Researcher: The target is the ECF RNA polymerase sigma factor SigE from Parabacteroides: MPAYHDNESDTDVLKDFSEILFSNEETIPSPETEYLRSLVWTELEIALAELPPEQQEIFELTELDGILVKEISKTTGVSVNTLLSRKHYAVEHLRKRLAGLYQDILYS

The starting minibinder is: MEREVSEEELRERLRRFYAGEPSEAARRFREQKEDYERALEMLQRGEGGEEERERIEEFYRLQESLLARLIAQ

The two are predicted to dock like this:
């Protein structure tokens, strides 16, 4: 596996991004913070729509709707391992897109 | 959060995905952004109160939680 595709590297970038976005305890954000958060939501919408339908499906059902992978497996006949693989690919794609967004903001 | 889903509901969601309809997640993200913007606008105009502040705080916790789940996966 190429070293530059290390998931840990993208997650380190996202940890920094999350700290900037959410370290402020104030209820009403500055206009700049509000704008940055809106960019994140927009990027997530676009990135999710880019995924193959079955990867969108498993991410939405498990992460947004809280449905257990085993219940999806039971209903669809798709193995738990296959569903988890689809979910991991979806998560990797979203991480990469958000890490790229943050790097574009930092170096623009 | 875990919830009970009927087999019929799950099959309908699968049908919509394979028919090429816009995903529910994309609609949810757009709607949540619009609700957040409305609550902020009310507070900036001095028209909102504790309910709007709570909605904004809950929305921020949701955003932070989702990002944390992406980091932890």
């Amino acid at each position: 596996m190429p070293a530059y595709h290390d998931n840990e590297s993208d997650t380190d970038v996202l940890k920094d991004f999350s700290e900037i976005l959410f370290s402020n305890e104030e209820t009403i954000p500055s206009p700049e913070t509000e704008y940055l958060r809106s960019l994140v939501w927009t990027e997530l919408e676009i990135a999710l729509a880019e995924l193959p339908p079955e990867q969108q499906e498993i991410f939405e059902l498990t992460e947004l709707d809280g449905i257990l992978v085993k219940e999806i497996s039971k209903t669809t006949g798709v193995s738990v391992n296959t569903l988890l693989s689809r979910k991991h690919y979806a998560v990797e794609h979203l991480r990469k897109r958000l890490a790229g967004l943050y790097q574009d903001i930092l170096y623009s | 959060m875990e919830r009970e889903v009927s087999e019929e509901e799950l099959r309908e969601r699968l049908r919509r995905f394979y028919a090429g309809e816009p995903s529910e997640a994309a609609r949810r993200f757009r709607e949540q952004k619009e609700d957040y913007e409305r609550a902020l606008e009310m507070l900036q105009r001095g028209e909102g109160g504790e309910e709007e502040r709570e909605r904004i705080e809950e929305f921020y916790r949701l955003q932070e939680s989702l990002l944390a789940r992406l980091i932890a996966q």

Modeller: Every structure and binding effect discussed here is a computed prediction, not a measurement.

Researcher: What does A25L/K33R do to the binder?

Modeller: It is predicted to leave binding about the same. L25 reaches target L48 but loses a backbone hydrogen bond to target E60, while R33 adds a salt bridge with target E45. Gains and losses may cancel, and the starting design remains the running best.

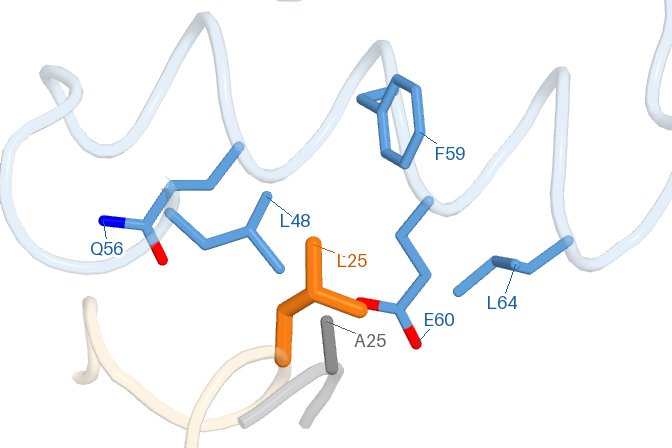
A25L is shown with the old side chain gray, the new one orange, and target residues including L48 and E60 blue. Throughout, dashed lines are the polar contacts of just the one model drawn; the text goes by what most predictions agree on, which may be fewer bonds.

Researcher: And Q44R/L67I?

Modeller: This mutant is predicted to boost binding and becomes the running best. Q44 hardly reaches target E34, whereas R44 forms a salt bridge with it. Binder position 67 trades target S18 for the nonpolar L14 and F22, plausibly better partners. Either substitution could be responsible.

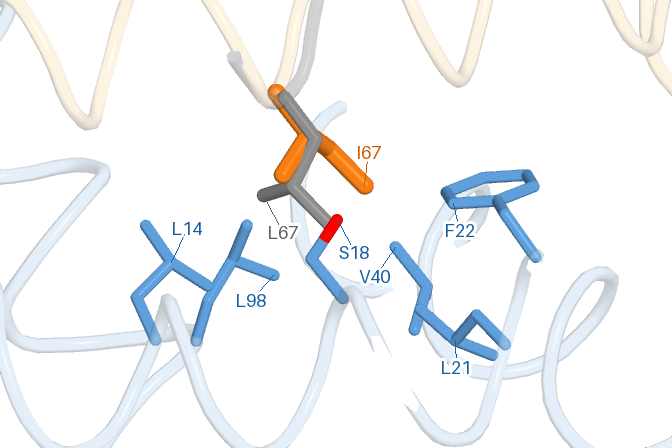
L67I is shown with target L14, S18 and F22.

Researcher: How does L10S/A25E/I71T fare?

Modeller: It is expected to hurt and is dropped. S10 gives up leucine's contacts with target L61 and T75, moving toward I67 and E71. E25 brings a negative charge near target D65, which probably repels it. T71 keeps the same partners as isoleucine.

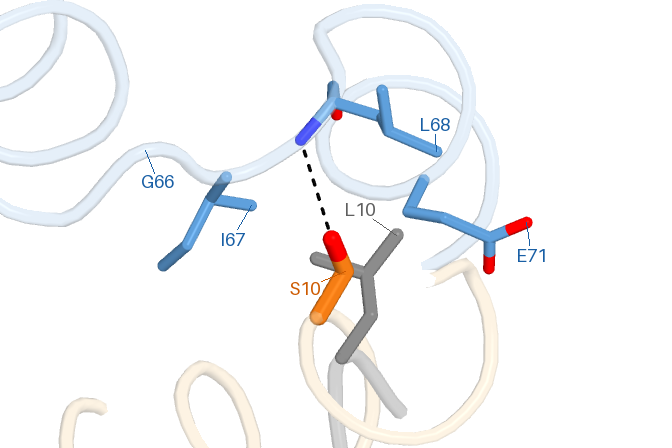
L10S is shown near target I67, L68 and E71, with the old binder overlaid on the new pose.

Researcher: What about F17K/F29L?

Modeller: The pair is predicted to stabilize the complex, and both carry forward. K17 leaves target P53 and E57 and only grazes E60 and D65, though a positive charge may suit that acidic patch. L29 keeps target W41, L44 and L64, exchanging E45 for L48. Their effects cannot be separated.

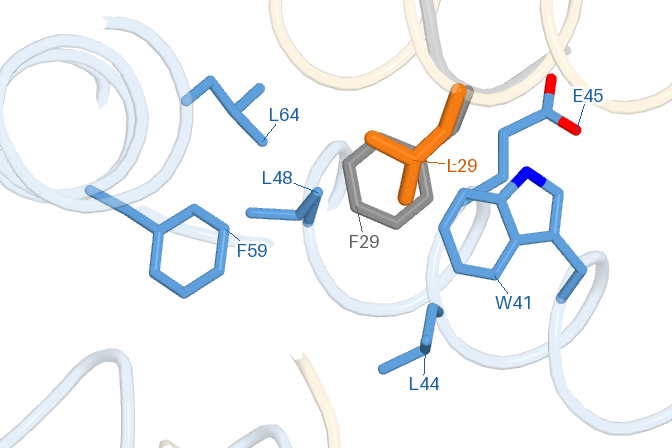
F29L is shown among target W41, L44, L48 and L64.

Researcher: What happens with L10M/L29Y?

Modeller: It is predicted to diminish binding sharply, so the running best stands. M10 adds target I72 and T75, but Y29 loses target L44, L48 and the backbone hydrogen bond to W41. Tyrosine's hydroxyl may fit poorly in this nonpolar pocket.

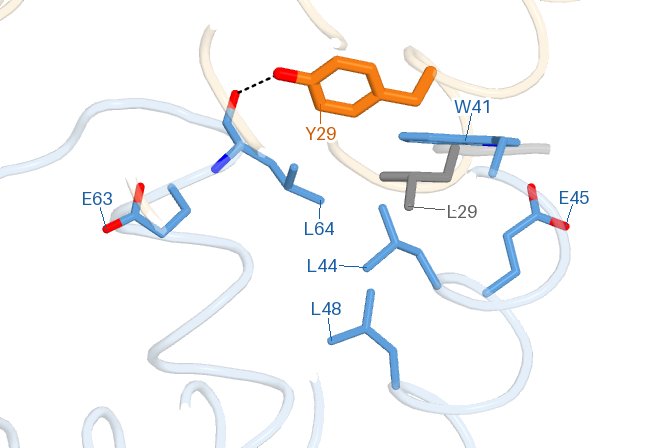
L29Y is shown with target W41, L44, L48 and L64.

Researcher: And R53A/L66V?

Modeller: That is expected to hurt, and neither is kept. A53 loses arginine's contact with target T27. V66 still touches target W41, but the shorter side chain may cover its ring less well.

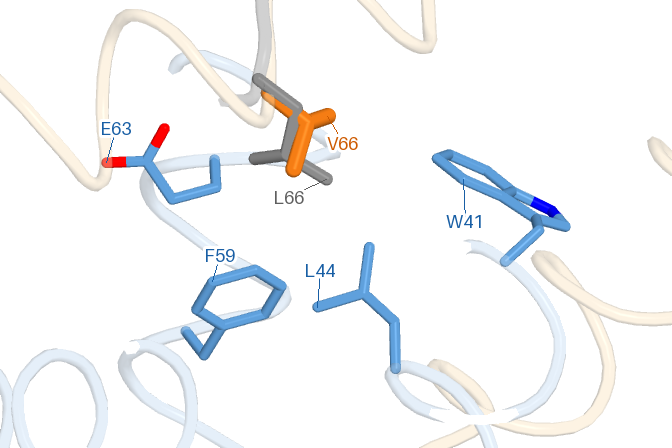
L66V is shown beside target W41, L44 and F59.

Researcher: How about L29F/R44Q?

Modeller: Predicted binding is essentially unchanged, and the running best stays. F29 retains all of leucine's partners and adds target E45, suggesting the pocket accepts either residue. Q44 loses the salt bridge to target E34, so that bridge may be dispensable or its loss offset.

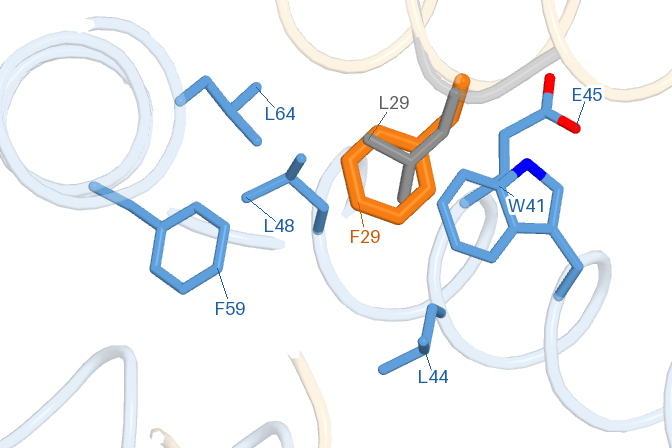
L29F is shown with target W41, L44, E45 and L48.

Researcher: What does A25Y/A26S/Y60R do?

Modeller: It is predicted to destabilize the complex and is set aside. R60 gains hydrogen bonds to the target backbone but leaves target P29 and sits near the like-charged R37, a possible penalty. Y25 loses target L48, while S26 remains at the fringe of the interface.

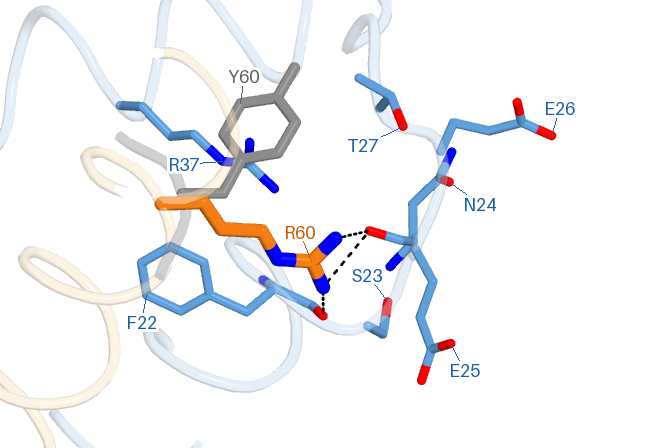
Y60R is shown near target F22, N24 and R37.

Researcher: And L14V/A25T?

Modeller: This mutant is predicted to diminish binding and is not kept. T25 adds a hydrogen bond to target E60, but binder V14 exchanges target L61 and T75 for T76, and binder S23 loses its own bond to E60. The losses may outweigh the gain.

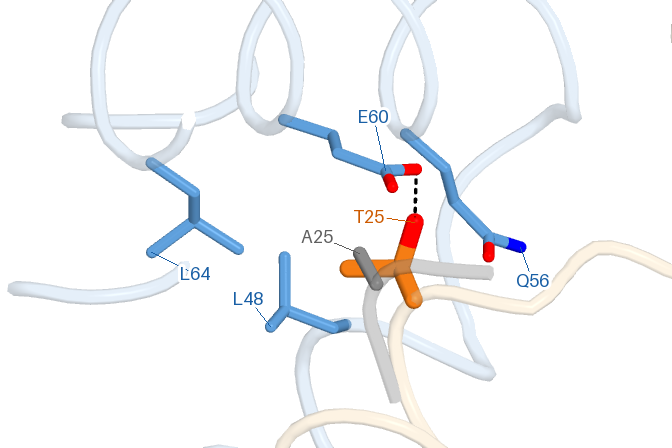
A25T is shown with target L48, Q56 and E60.

Researcher: What about Y18R/Q63L/L70I?

Modeller: These are expected to help, giving a new running best. L63 gives up a hydrogen bond to the target backbone but lies against target F22, R37 and W41, where aromatic rings plausibly favor a nonpolar neighbor. I70 shifts its packing from target V91 to R95 while keeping L94. R18 loses tyrosine's contact with target L61. No single substitution can take the credit.

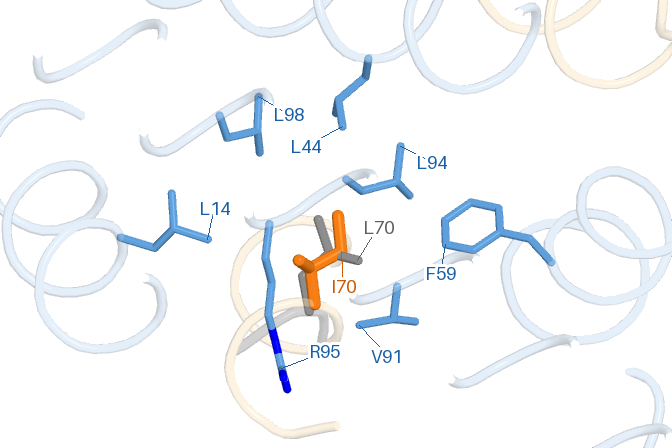
L70I is shown among target V91, L94 and R95.

Researcher: How does R13F/A26L/K33H fare?

Modeller: It is predicted to destabilize the complex severely and is discarded. F13 touches target L61 but forfeits arginine's salt bridges with E60 and D65. H33 hydrogen bonds to target W41 instead of S38 and T42, and L26 makes little contact. The lost polar links are a likely cost.

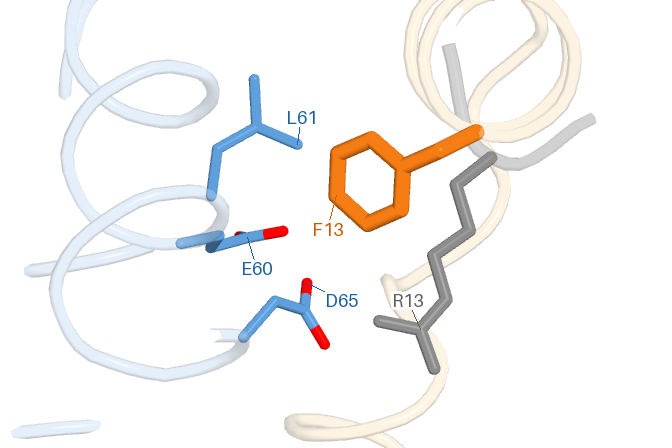
R13F is shown near target E60, L61 and D65, with the old binder overlaid on the new pose.

Researcher: And K17F/Y36F?

Modeller: The pair is expected to hurt, so the running best holds. F17 gains target P53 but loses the salt bridge that K17 now makes with target E60. F36 loses only a faint contact with target E34.

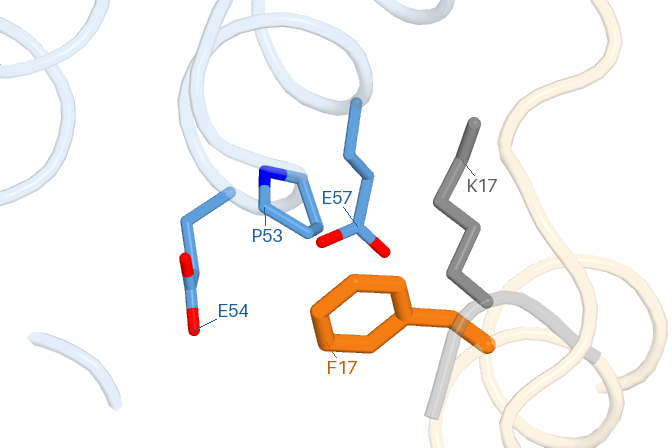
K17F is shown near target P53, E54 and E57, with the old binder superposed on the new pose.

Researcher: What about K17F/Q73N?

Modeller: It is expected to make little difference and is not adopted. N73 preserves glutamine's contacts with target V91 and R95. F17 again loses the salt bridge, so that loss alone seems unlikely to explain the previous mutant. Y36F may matter there, though the contacts do not show why.

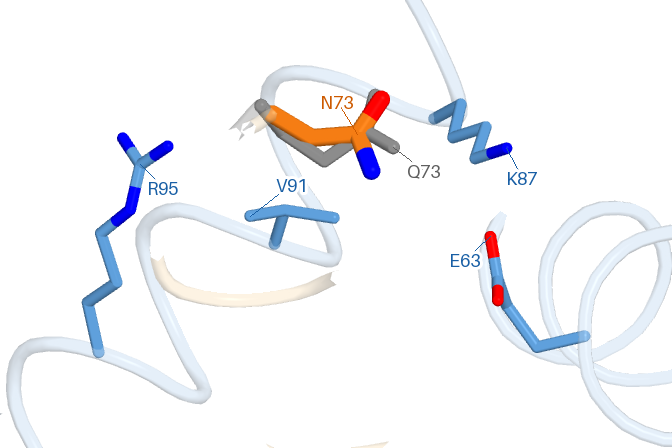
Q73N is shown with target K87, V91 and R95.

Researcher: What happens with Y60E/E64S?

Modeller: This is predicted to diminish binding greatly, and neither carries forward. E60 on the binder forms a salt bridge with target R37 but loses target P29, while S64 still touches target F22. A charge pair may be a poor replacement for the ring's packing, although E64S could contribute.

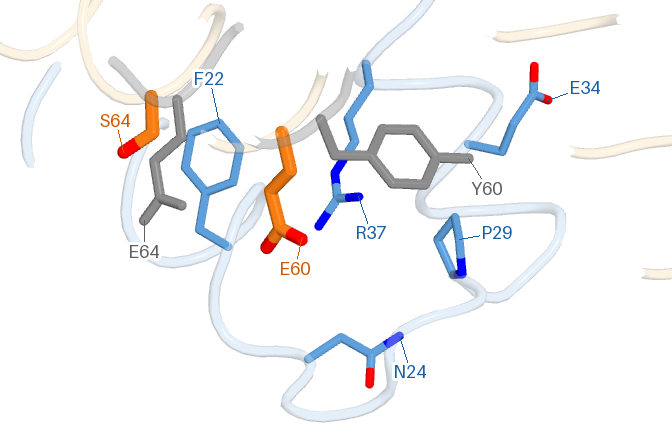
Y60E and E64S are shown with target F22, P29 and R37.

Researcher: And K17F/A26L/E64S?

Modeller: It is expected to hurt badly and is rejected. F17 loses the bridge to target E60, and S64 keeps target F22. L26 moves onto target E45 while binder L29 loses target L44 and E45, so added bulk at position 26 may disturb that pocket.

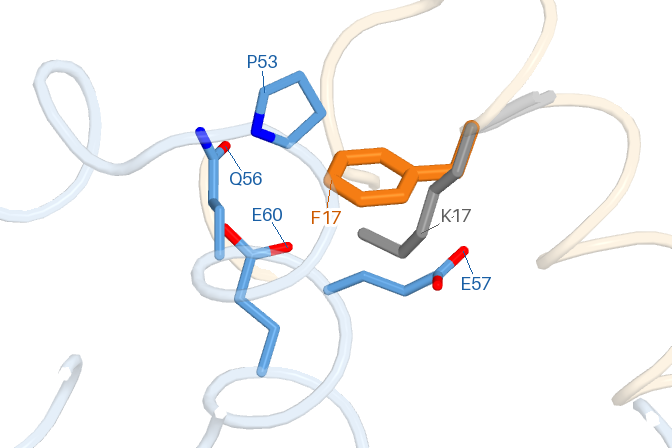
K17F is shown near target P53, Q56, E57 and E60, with the old binder overlaid on the new pose.

Researcher: How about E2Y/Y36R/Y60N?

Modeller: The mutant is predicted to destabilize the complex and is not kept. Y2 meets target G66, and R36 hydrogen bonds to the backbone of target E34. N60 bonds to target R37 but loses P29, again suggesting that polar contacts do not replace the tyrosine ring.

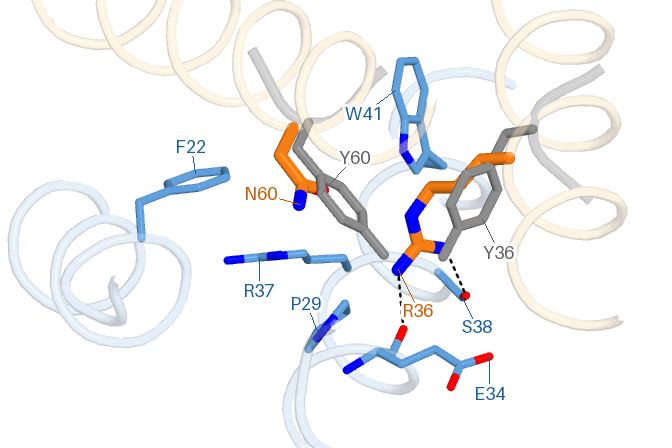
Y60N and Y36R are shown with target P29, E34 and R37.

Researcher: Which design is best overall?

Modeller: The one carrying F17K/Y18R/F29L/Q44R/Q63L/L67I/L70I. Together these are predicted to boost binding greatly over the start, with a confidently modelled interface. Its sequence is: MEREVSEEELRERLRRKRAGEPSEAARRLREQKEDYERALEMLRRGEGGEEERERIEEFYRLLESLIARIIAQ

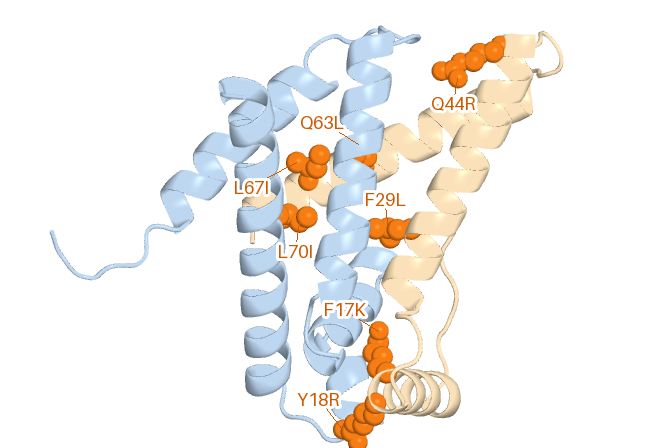
The whole final complex is shown with the target pale blue, the binder pale orange, and side chains that differ from the start as orange spheres.

Researcher: What does this target want from a binder?

Modeller: The predictions favor nonpolar packing around target W41 and F22: leucine or phenylalanine at binder position 29, leucine at 63 and 66, and tyrosine at 60 against target P29 and R37. Binder I70 and I71 extend the packing to target L94 and L14, while leucines at binder positions 10 and 14 cover the surface around target L61, T75 and T76.

They also favor positive charge facing target E60 and D65, supplied by binder R13 and R28, with K33 hydrogen bonding to target S38 and T42. Binder K17 and R44 add salt bridges but appear less essential. Alanine suffices at 25 and 26.

The predictions disfavor mutants with an acid at binder position 25, leucine at 26, tyrosine at 29, shorter side chains at 10, 14, 64 or 66, or replacements for R13 or Y60. Each comes alongside other substitutions, so these preferences remain inferences.